User: What surface does this nanobody cover on the Acetobacteraceae UPF0235 protein APZ41_010240?

Target: MSGGRTLFPLAWRVVPEGLELRVRAQPKARRPGITGVVEGADGPRLRVAVSPAPEDGRATRAVVEALAEALRVPPSAITLLAGAASREKTFRIQGEAEGLAAVLEQWA

Starting binder: QLQLVESGGGLVQAGGSLRLSCTASGSIFAMGWFRQGPGKEREFVAVIFWSSGNTYYVDSVKGRFTISRDNAKNTLYLQMNSLKSEDTAVYYCAAKRLSNLGLQYWGKGTRVTVSS

Predicted structure:
């Protein structure tokens, strides 16, 4: 556990393989992509616009594709950890943490 | 080890203003402020991301506090306006280094007392 209240409120945290990233899927969007950071019940989440509904496996796949494109990693580097049937999802992103964080801080 | 040197705390009347600063050594990913009021847990106040300049604030200070940085001096600022008694706390500078994102570094704190 990261100690929450004594850390900067980031949508992500460093893990051994790369980062864990918390996401809010924004369904029924015309263009997929990262659109900013929103406040969730458990802290900030990266908002990711997708075309499909959030409870559908297609929505999770669309989020993975958008993240992979933005972070320049293969989709296989992104693993869903929680939230399969929810707009609030958590992913593990395999890669070099400093490089991933540098990209993500654009929306931070 | 990252060194953080805070200054600017003091006693101020409600409605007044105060400016805190914190000078850091080395490469910075993000810097920000936390505070701990009497009998309370330490809480996040504001953060600025060093490269982008993007900022976030806790809701209770939005519109009253402004976080900023001077890249040339490697210095973080917090301009605190319209101060309230609830803002009384020890304010801590905090930083994350680009070279070690898993750690968060802390200053020793500077005391702000807002009298009513």
């Amino acid at each position: 556990m990261s100690g929450g209240r004594t850390l900067f409120p980031l949508a992500w945290r460093v893990v051994p393989e790369g980062l864990e990233l918390r996401v809010r899927a924004q369904p029924k969007a015309r263009r997929p992509g990262i659109t900013g950071v929103v406040e969730g019940a458990d802290g900030p989440r990266l908002r990711v616009a997708v075309s499909p509904a959030p409870e559908d496996g297609r929505a999770t796949r669309a989020v993975v594709e958008a993240l992979a494109e933005a972070l320049r990693v293969p989709p296989s580097a992104i693993t869903l950890l929680a939230g399969a049937a929810s707009r609030e999802k958590t992913f593990r992103i395999q890669g070099e943490a400093e490089g991933l964080a540098a990209v993500l801080e654009q929306w931070a | 080890q990252l060194q953080l040197v805070e200054s600017g705390g003091g006693l101020v009347q409600a409605g007044g203003s105060l400016r805190l600063s914190c000078t850091a050594s080395g490469s910075i990913f993000a810097m920000g402020w936390f505070r701990q009021g009497p009998g309370k847990e330490r809480e996040f106040v504001a953060v600025i991301f060093w490269s982008s300049g993007n900022t976030y604030y806790v809701d209770s200070v939005k519109g009253r506090f402004t976080i900023s940085r001077d890249n040339a001096k490697n210095t973080l600022y917090l301009q605190m306006n319209s101060l309230k008694s609830e803002d009384t706390a020890v304010y801590y500078c905090a930083a994350k280094r680009l070279s070690n994102l898993g750690l968060q570094y802390w200053g020793k704190g500077t005391r702000v007392t807002v009298s009513s």

Expert: It covers the target's N-terminal loop around F8, the strand bearing W12, and the C-terminal helix around E105. All structures and binding effects here are computed, not measured. Numbering runs sequentially along each chain, not by an antibody scheme.

User: What happens to affinity when N100→D and L103→P enter the binder?

Expert: Predicted affinity falls. Neither original residue holds a steady contact, and the variant cannot be placed reliably, so contacts offer no explanation.

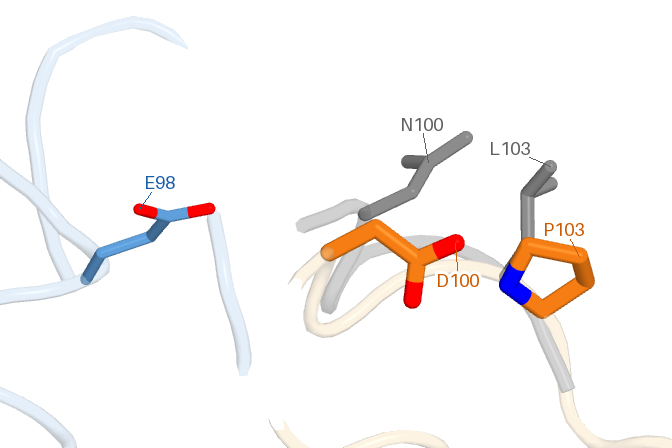
N100→D and L103→P near target E98, with old side chains gray, new ones orange and target residues blue. Each close-up shows one of several predicted models, with close polar atoms joined by dashes; the text follows the consensus of the predictions, so the two can differ.

User: Would S52→P make the binder better?

Expert: Probably not; it looks worse. Serine hydrogen-bonds to target E105, while proline only rests against it, probably because it lacks both a hydroxyl and a backbone NH.

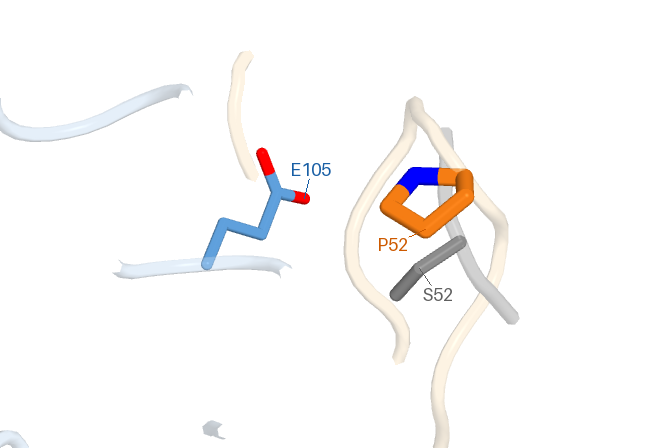
S52→P beside target E105.

User: I'm worried S51→Y with S52→N might wreck binding. Should I be?

Expert: Yes, binding is predicted to worsen. Binder S51 grazes target E105 and S52 hydrogen-bonds to it. The variant has no dependable pose; larger side chains may crowd this spot.

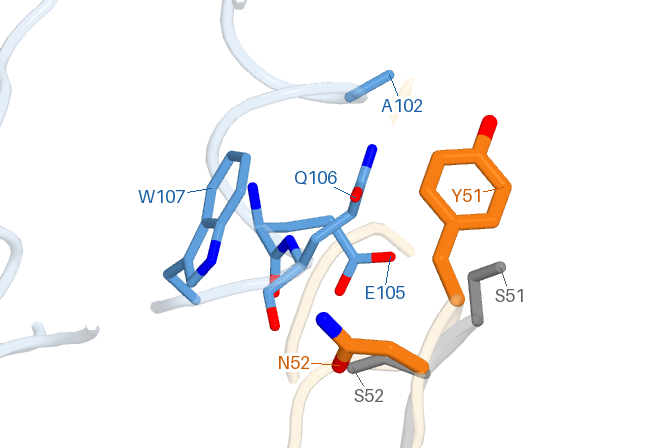
S51→Y and S52→N laid onto the earlier pose, near target A102, E105, Q106 and W107.

User: Does S51→N with G102→T give stronger binding than the incumbent?

Expert: Yes, stronger binding is predicted, and both carry forward. Position 51 still only grazes target E105, but threonine packs against target V14, which glycine hardly reaches. Binder L98 and L101 also gain packing on target E98 and W12, respectively. Fuller coverage may help, though neither mutation is tested alone.

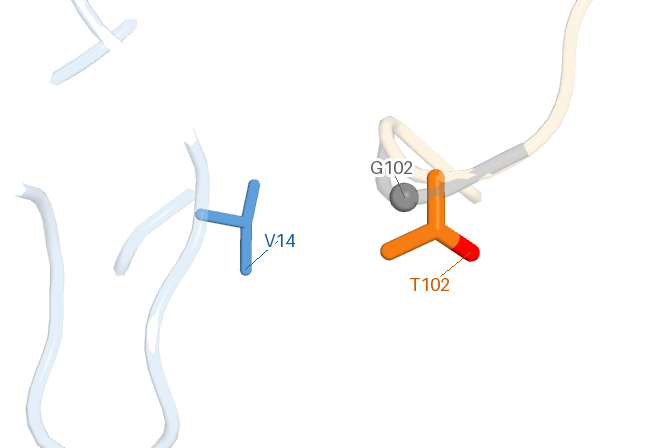
G102→T beside target V14.

User: What does A94→M do to affinity?

Expert: Predicted affinity falls sharply. Alanine sits against target F8, and with methionine no reliable pose emerges, suggesting little room there.

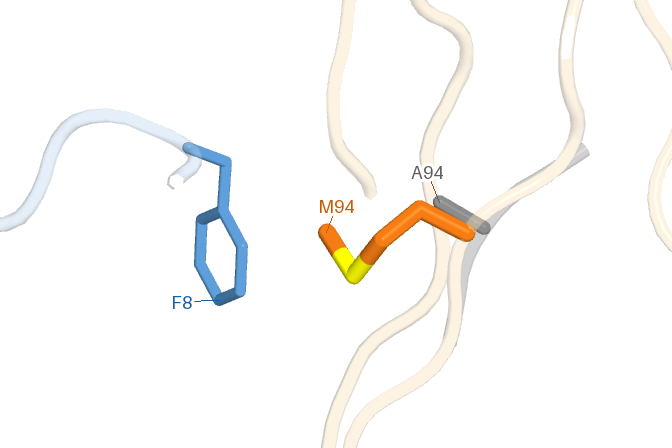
A94→M beside target F8.

User: Would L101→R be an improvement?

Expert: Probably not; it looks far worse. Leucine lies against target W12, V14 and E98, while the arginine variant has no convincing placement. A charge probably suits this largely greasy patch poorly, despite the nearby glutamate.

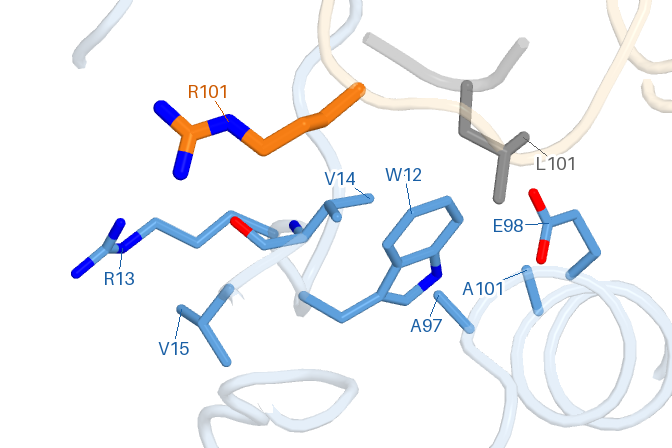
L101→R laid onto the earlier pose, near target W12, V14 and E98.

User: Should I worry about A30→P with T55→L?

Expert: Yes, binding is predicted to worsen greatly. Binder A30 skims target F8, T55 has no steady partner, and the variant's pose is uncertain. Proline might distort the backbone, but the contacts cannot assign blame.

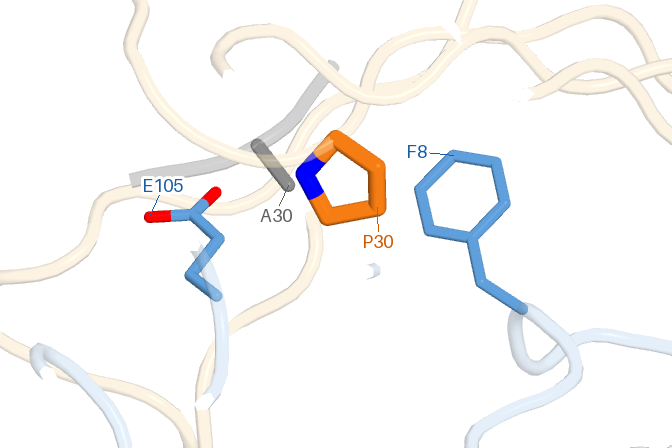
A30→P with target F8 and E105.

User: Does A30→L with K96→L bind more strongly than the incumbent?

Expert: Yes, modelled binding strengthens, and both are kept. Binder L30 packs against target F8 and L10, where alanine only skims F8. Binder L96 retains lysine's contact with target F8 and adds T6. Together they plausibly give the aromatic ring a more nonpolar enclosure.

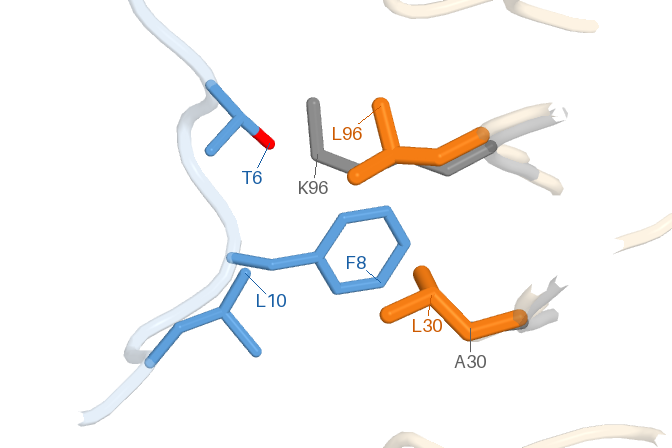
A30→L and K96→L with target T6, F8 and L10.

User: How does affinity respond to Y56→F with L98→I?

Expert: It is predicted to fall. Phenylalanine keeps the packing on target P9 but lacks the hydroxyl that bonds to E39. Isoleucine scarcely reaches target E98, whereas leucine covers E98 and A102. Either loss could matter.

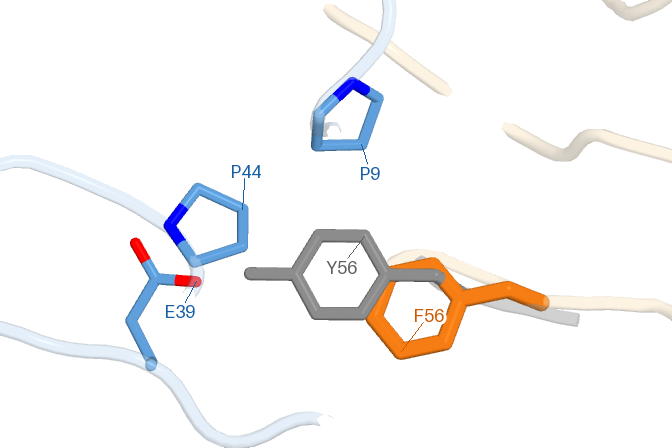
Y56→F with target P9, E39 and P44.

User: Would G32→D with L101→S improve the binder?

Expert: Probably not; it looks much worse. Binder G32 lies at the edge of target F8, and L101 covers target W12 and V14. The variant has no trustworthy pose, perhaps from charge beside the ring, lost hydrophobic bulk, or both.

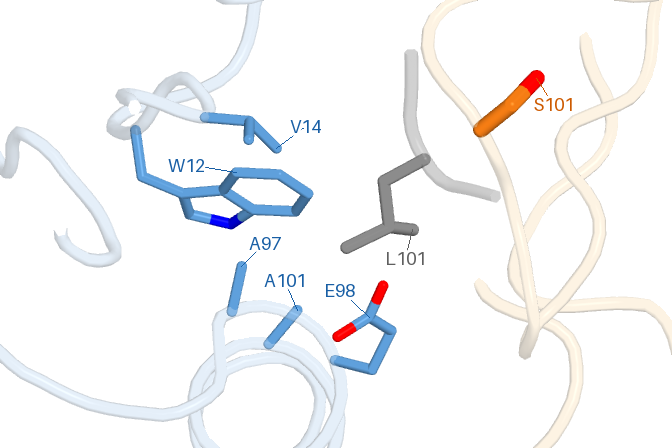
L101→S laid onto the earlier pose, near target W12, V14 and E98.

User: I'm worried L101→Q might ruin binding. Is that justified?

Expert: Yes, much weaker binding is expected. Glutamine keeps leucine's contact with target V14 but loses W12, and the pose shifts. As with arginine, the likely trouble is polarity on a hydrophobic patch.

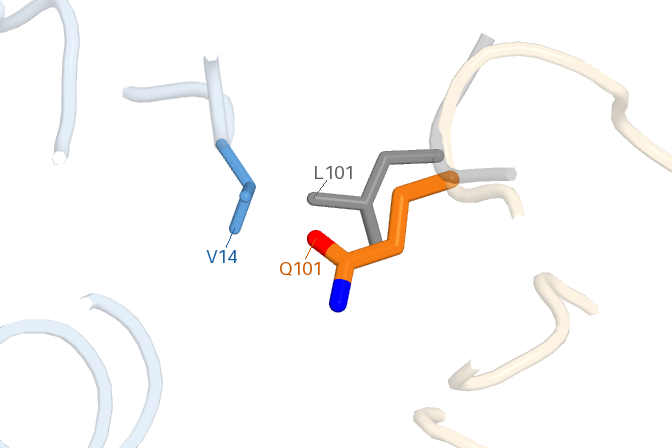
L101→Q beside target V14, with the old binder laid onto the new pose.

User: Does A94→D with L98→F beat the incumbent?

Expert: No, predicted binding weakens. Aspartate still meets target F8, but burying its charge is probably costly. Phenylalanine keeps target A102 while giving up E98. The two effects cannot be separated.

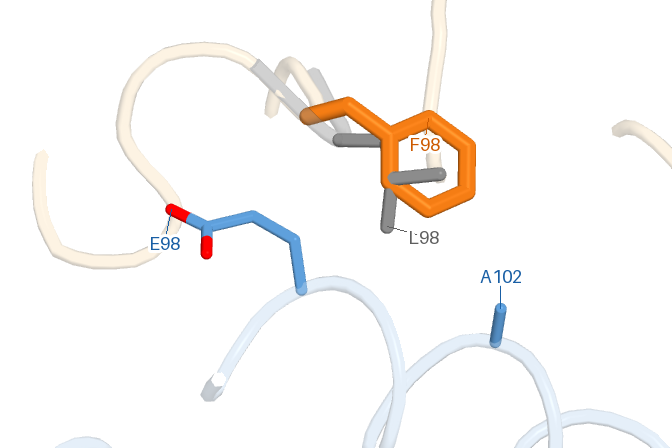
L98→F with target E98 and A102.

User: What happens to affinity with F49→Y and Y56→A?

Expert: Predicted affinity holds about steady, and the incumbent stays. Tyrosine at 49 meets target E105 and A108 just as phenylalanine does. Alanine at 56 loses target P9 and the hydrogen bond to E39, so those contacts may be dispensable, unless the other mutation compensates.

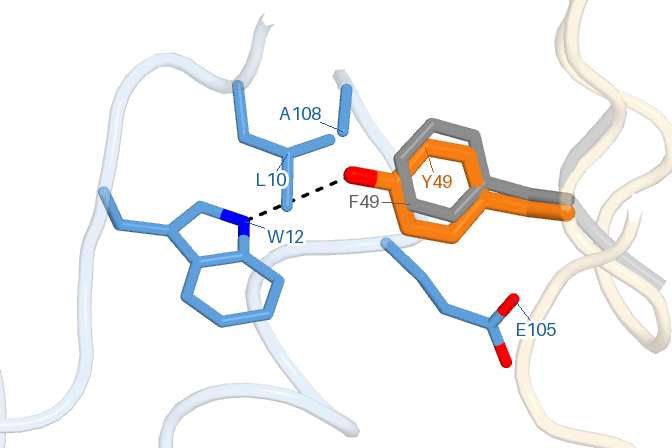
F49→Y with target L10, W12, E105 and A108.

User: Would L103→Q make the binder better?

Expert: Probably, yes, and this variant becomes the incumbent. Leucine has no steady contact and glutamine only brushes target G4, so contacts explain little. A polar side chain may simply suit an exposed position.

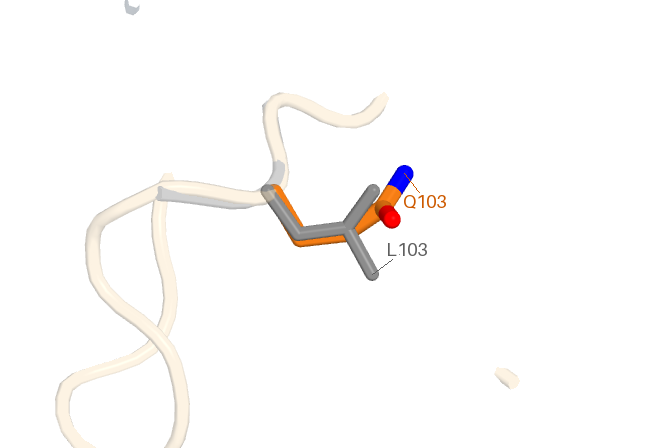
L103→Q, with no target residue close enough to draw.

User: Should I fear for binding with N54→D and L98→G?

Expert: Yes, it is predicted to suffer badly. Asparagine hydrogen-bonds to the backbone of target E105 and Q106; aspartate, lacking the amide donor, instead rests on A108. Glycine gives up leucine's packing on target E98 and A102, and the pose shifts. Both may loosen the hold on the helix.

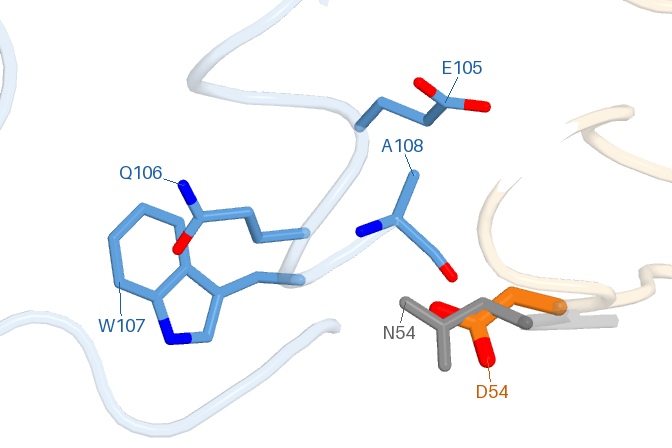
N54→D with target E105, Q106, W107 and A108.

User: Does Y56→R with Q104→F bring stronger binding than the incumbent's?

Expert: No, computed binding weakens greatly. Arginine replaces tyrosine's hydrogen bond to target E39 with a salt bridge. Phenylalanine meets target F8 and P9 but forfeits glutamine's hydrogen bonds to T6 and the L7 backbone. The pose shifts, and the salt bridge apparently cannot offset the losses.

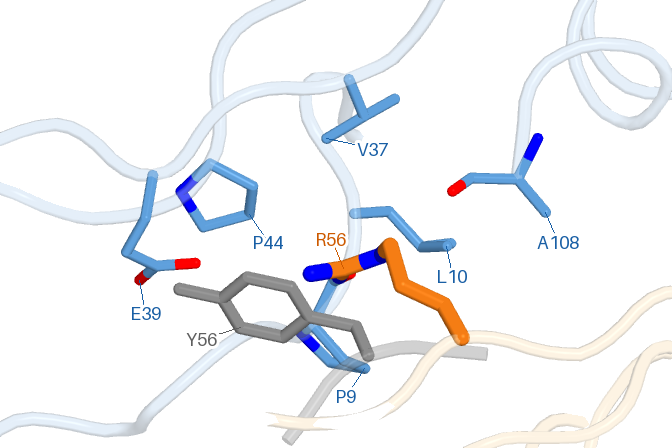
Y56→R with target P9, V37, E39 and A108.

User: What do M31→D and A95→Y do to affinity?

Expert: Predicted affinity drops steeply. Both original residues only graze target F8, and the variant has no reliable placement. The binder's own packing may be disturbed, but the contacts do not settle it.

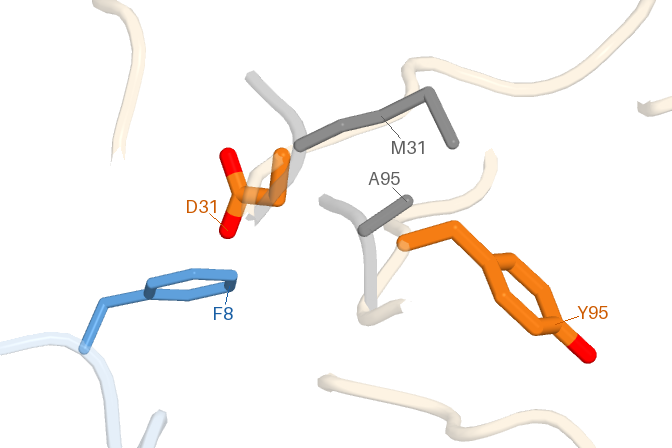
M31→D and A95→Y laid onto the earlier pose, near target F8.

User: Would L98→S help?

Expert: Probably not; it looks far worse. Leucine packs against target E98 and A102, while serine hardly reaches E98. Binder F29 also loses target W12 and A101, suggesting that leucine steadies neighbouring contacts too.

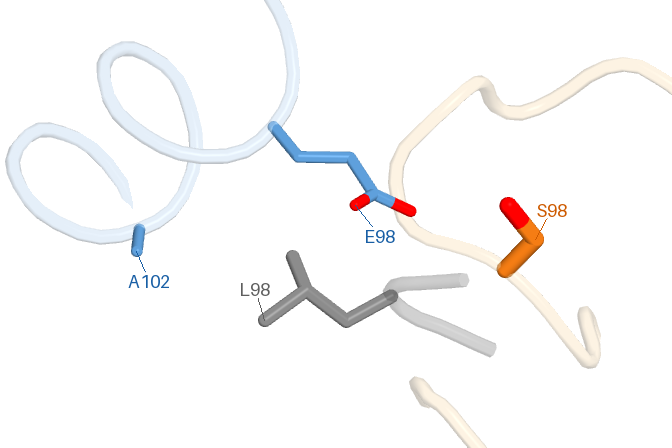
L98→S with target E98 and A102.

User: Which design comes out best?

Expert: The one carrying A30→L, S51→N, K96→L, G102→T and L103→Q, which is predicted to bind far better than the start, with a confidently modelled interface.

Final binder: QLQLVESGGGLVQAGGSLRLSCTASGSIFLMGWFRQGPGKEREFVAVIFWNSGNTYYVDSVKGRFTISRDNAKNTLYLQMNSLKSEDTAVYYCAALRLSNLTQQYWGKGTRVTVSS

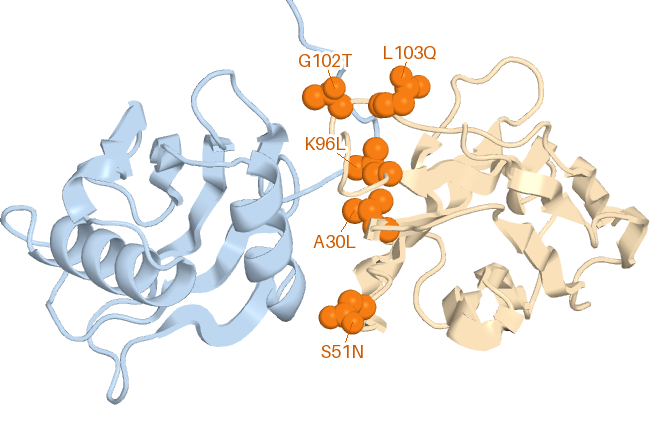
The final complex, with the target pale blue, the binder pale orange and side chains that differ from the start as orange spheres.

User: What does this target want from a binder?

Expert: The predictions favor a nonpolar enclosure for target F8, built from binder L30, F34, F44, V47 and L96, with small, uncharged alanine at 94. They favor leucine at 101 over target W12 and V14, with binder T102 alongside, and leucine at 98 against the target helix, which binder F29 and F49 also cover.

Hydrogen bonds border this packing: binder N51, S52 and N54 engage the target around E105, and binder Q104 holds target T6 and L7. Glutamine is preferred to leucine at 103.

The predictions argue against polar replacements at binder 98 or 101, bulk at 94 and proline at 52. Charge near target F8 and loss of the binder amides at 54 or 104 also look risky, though that evidence comes only from paired mutations.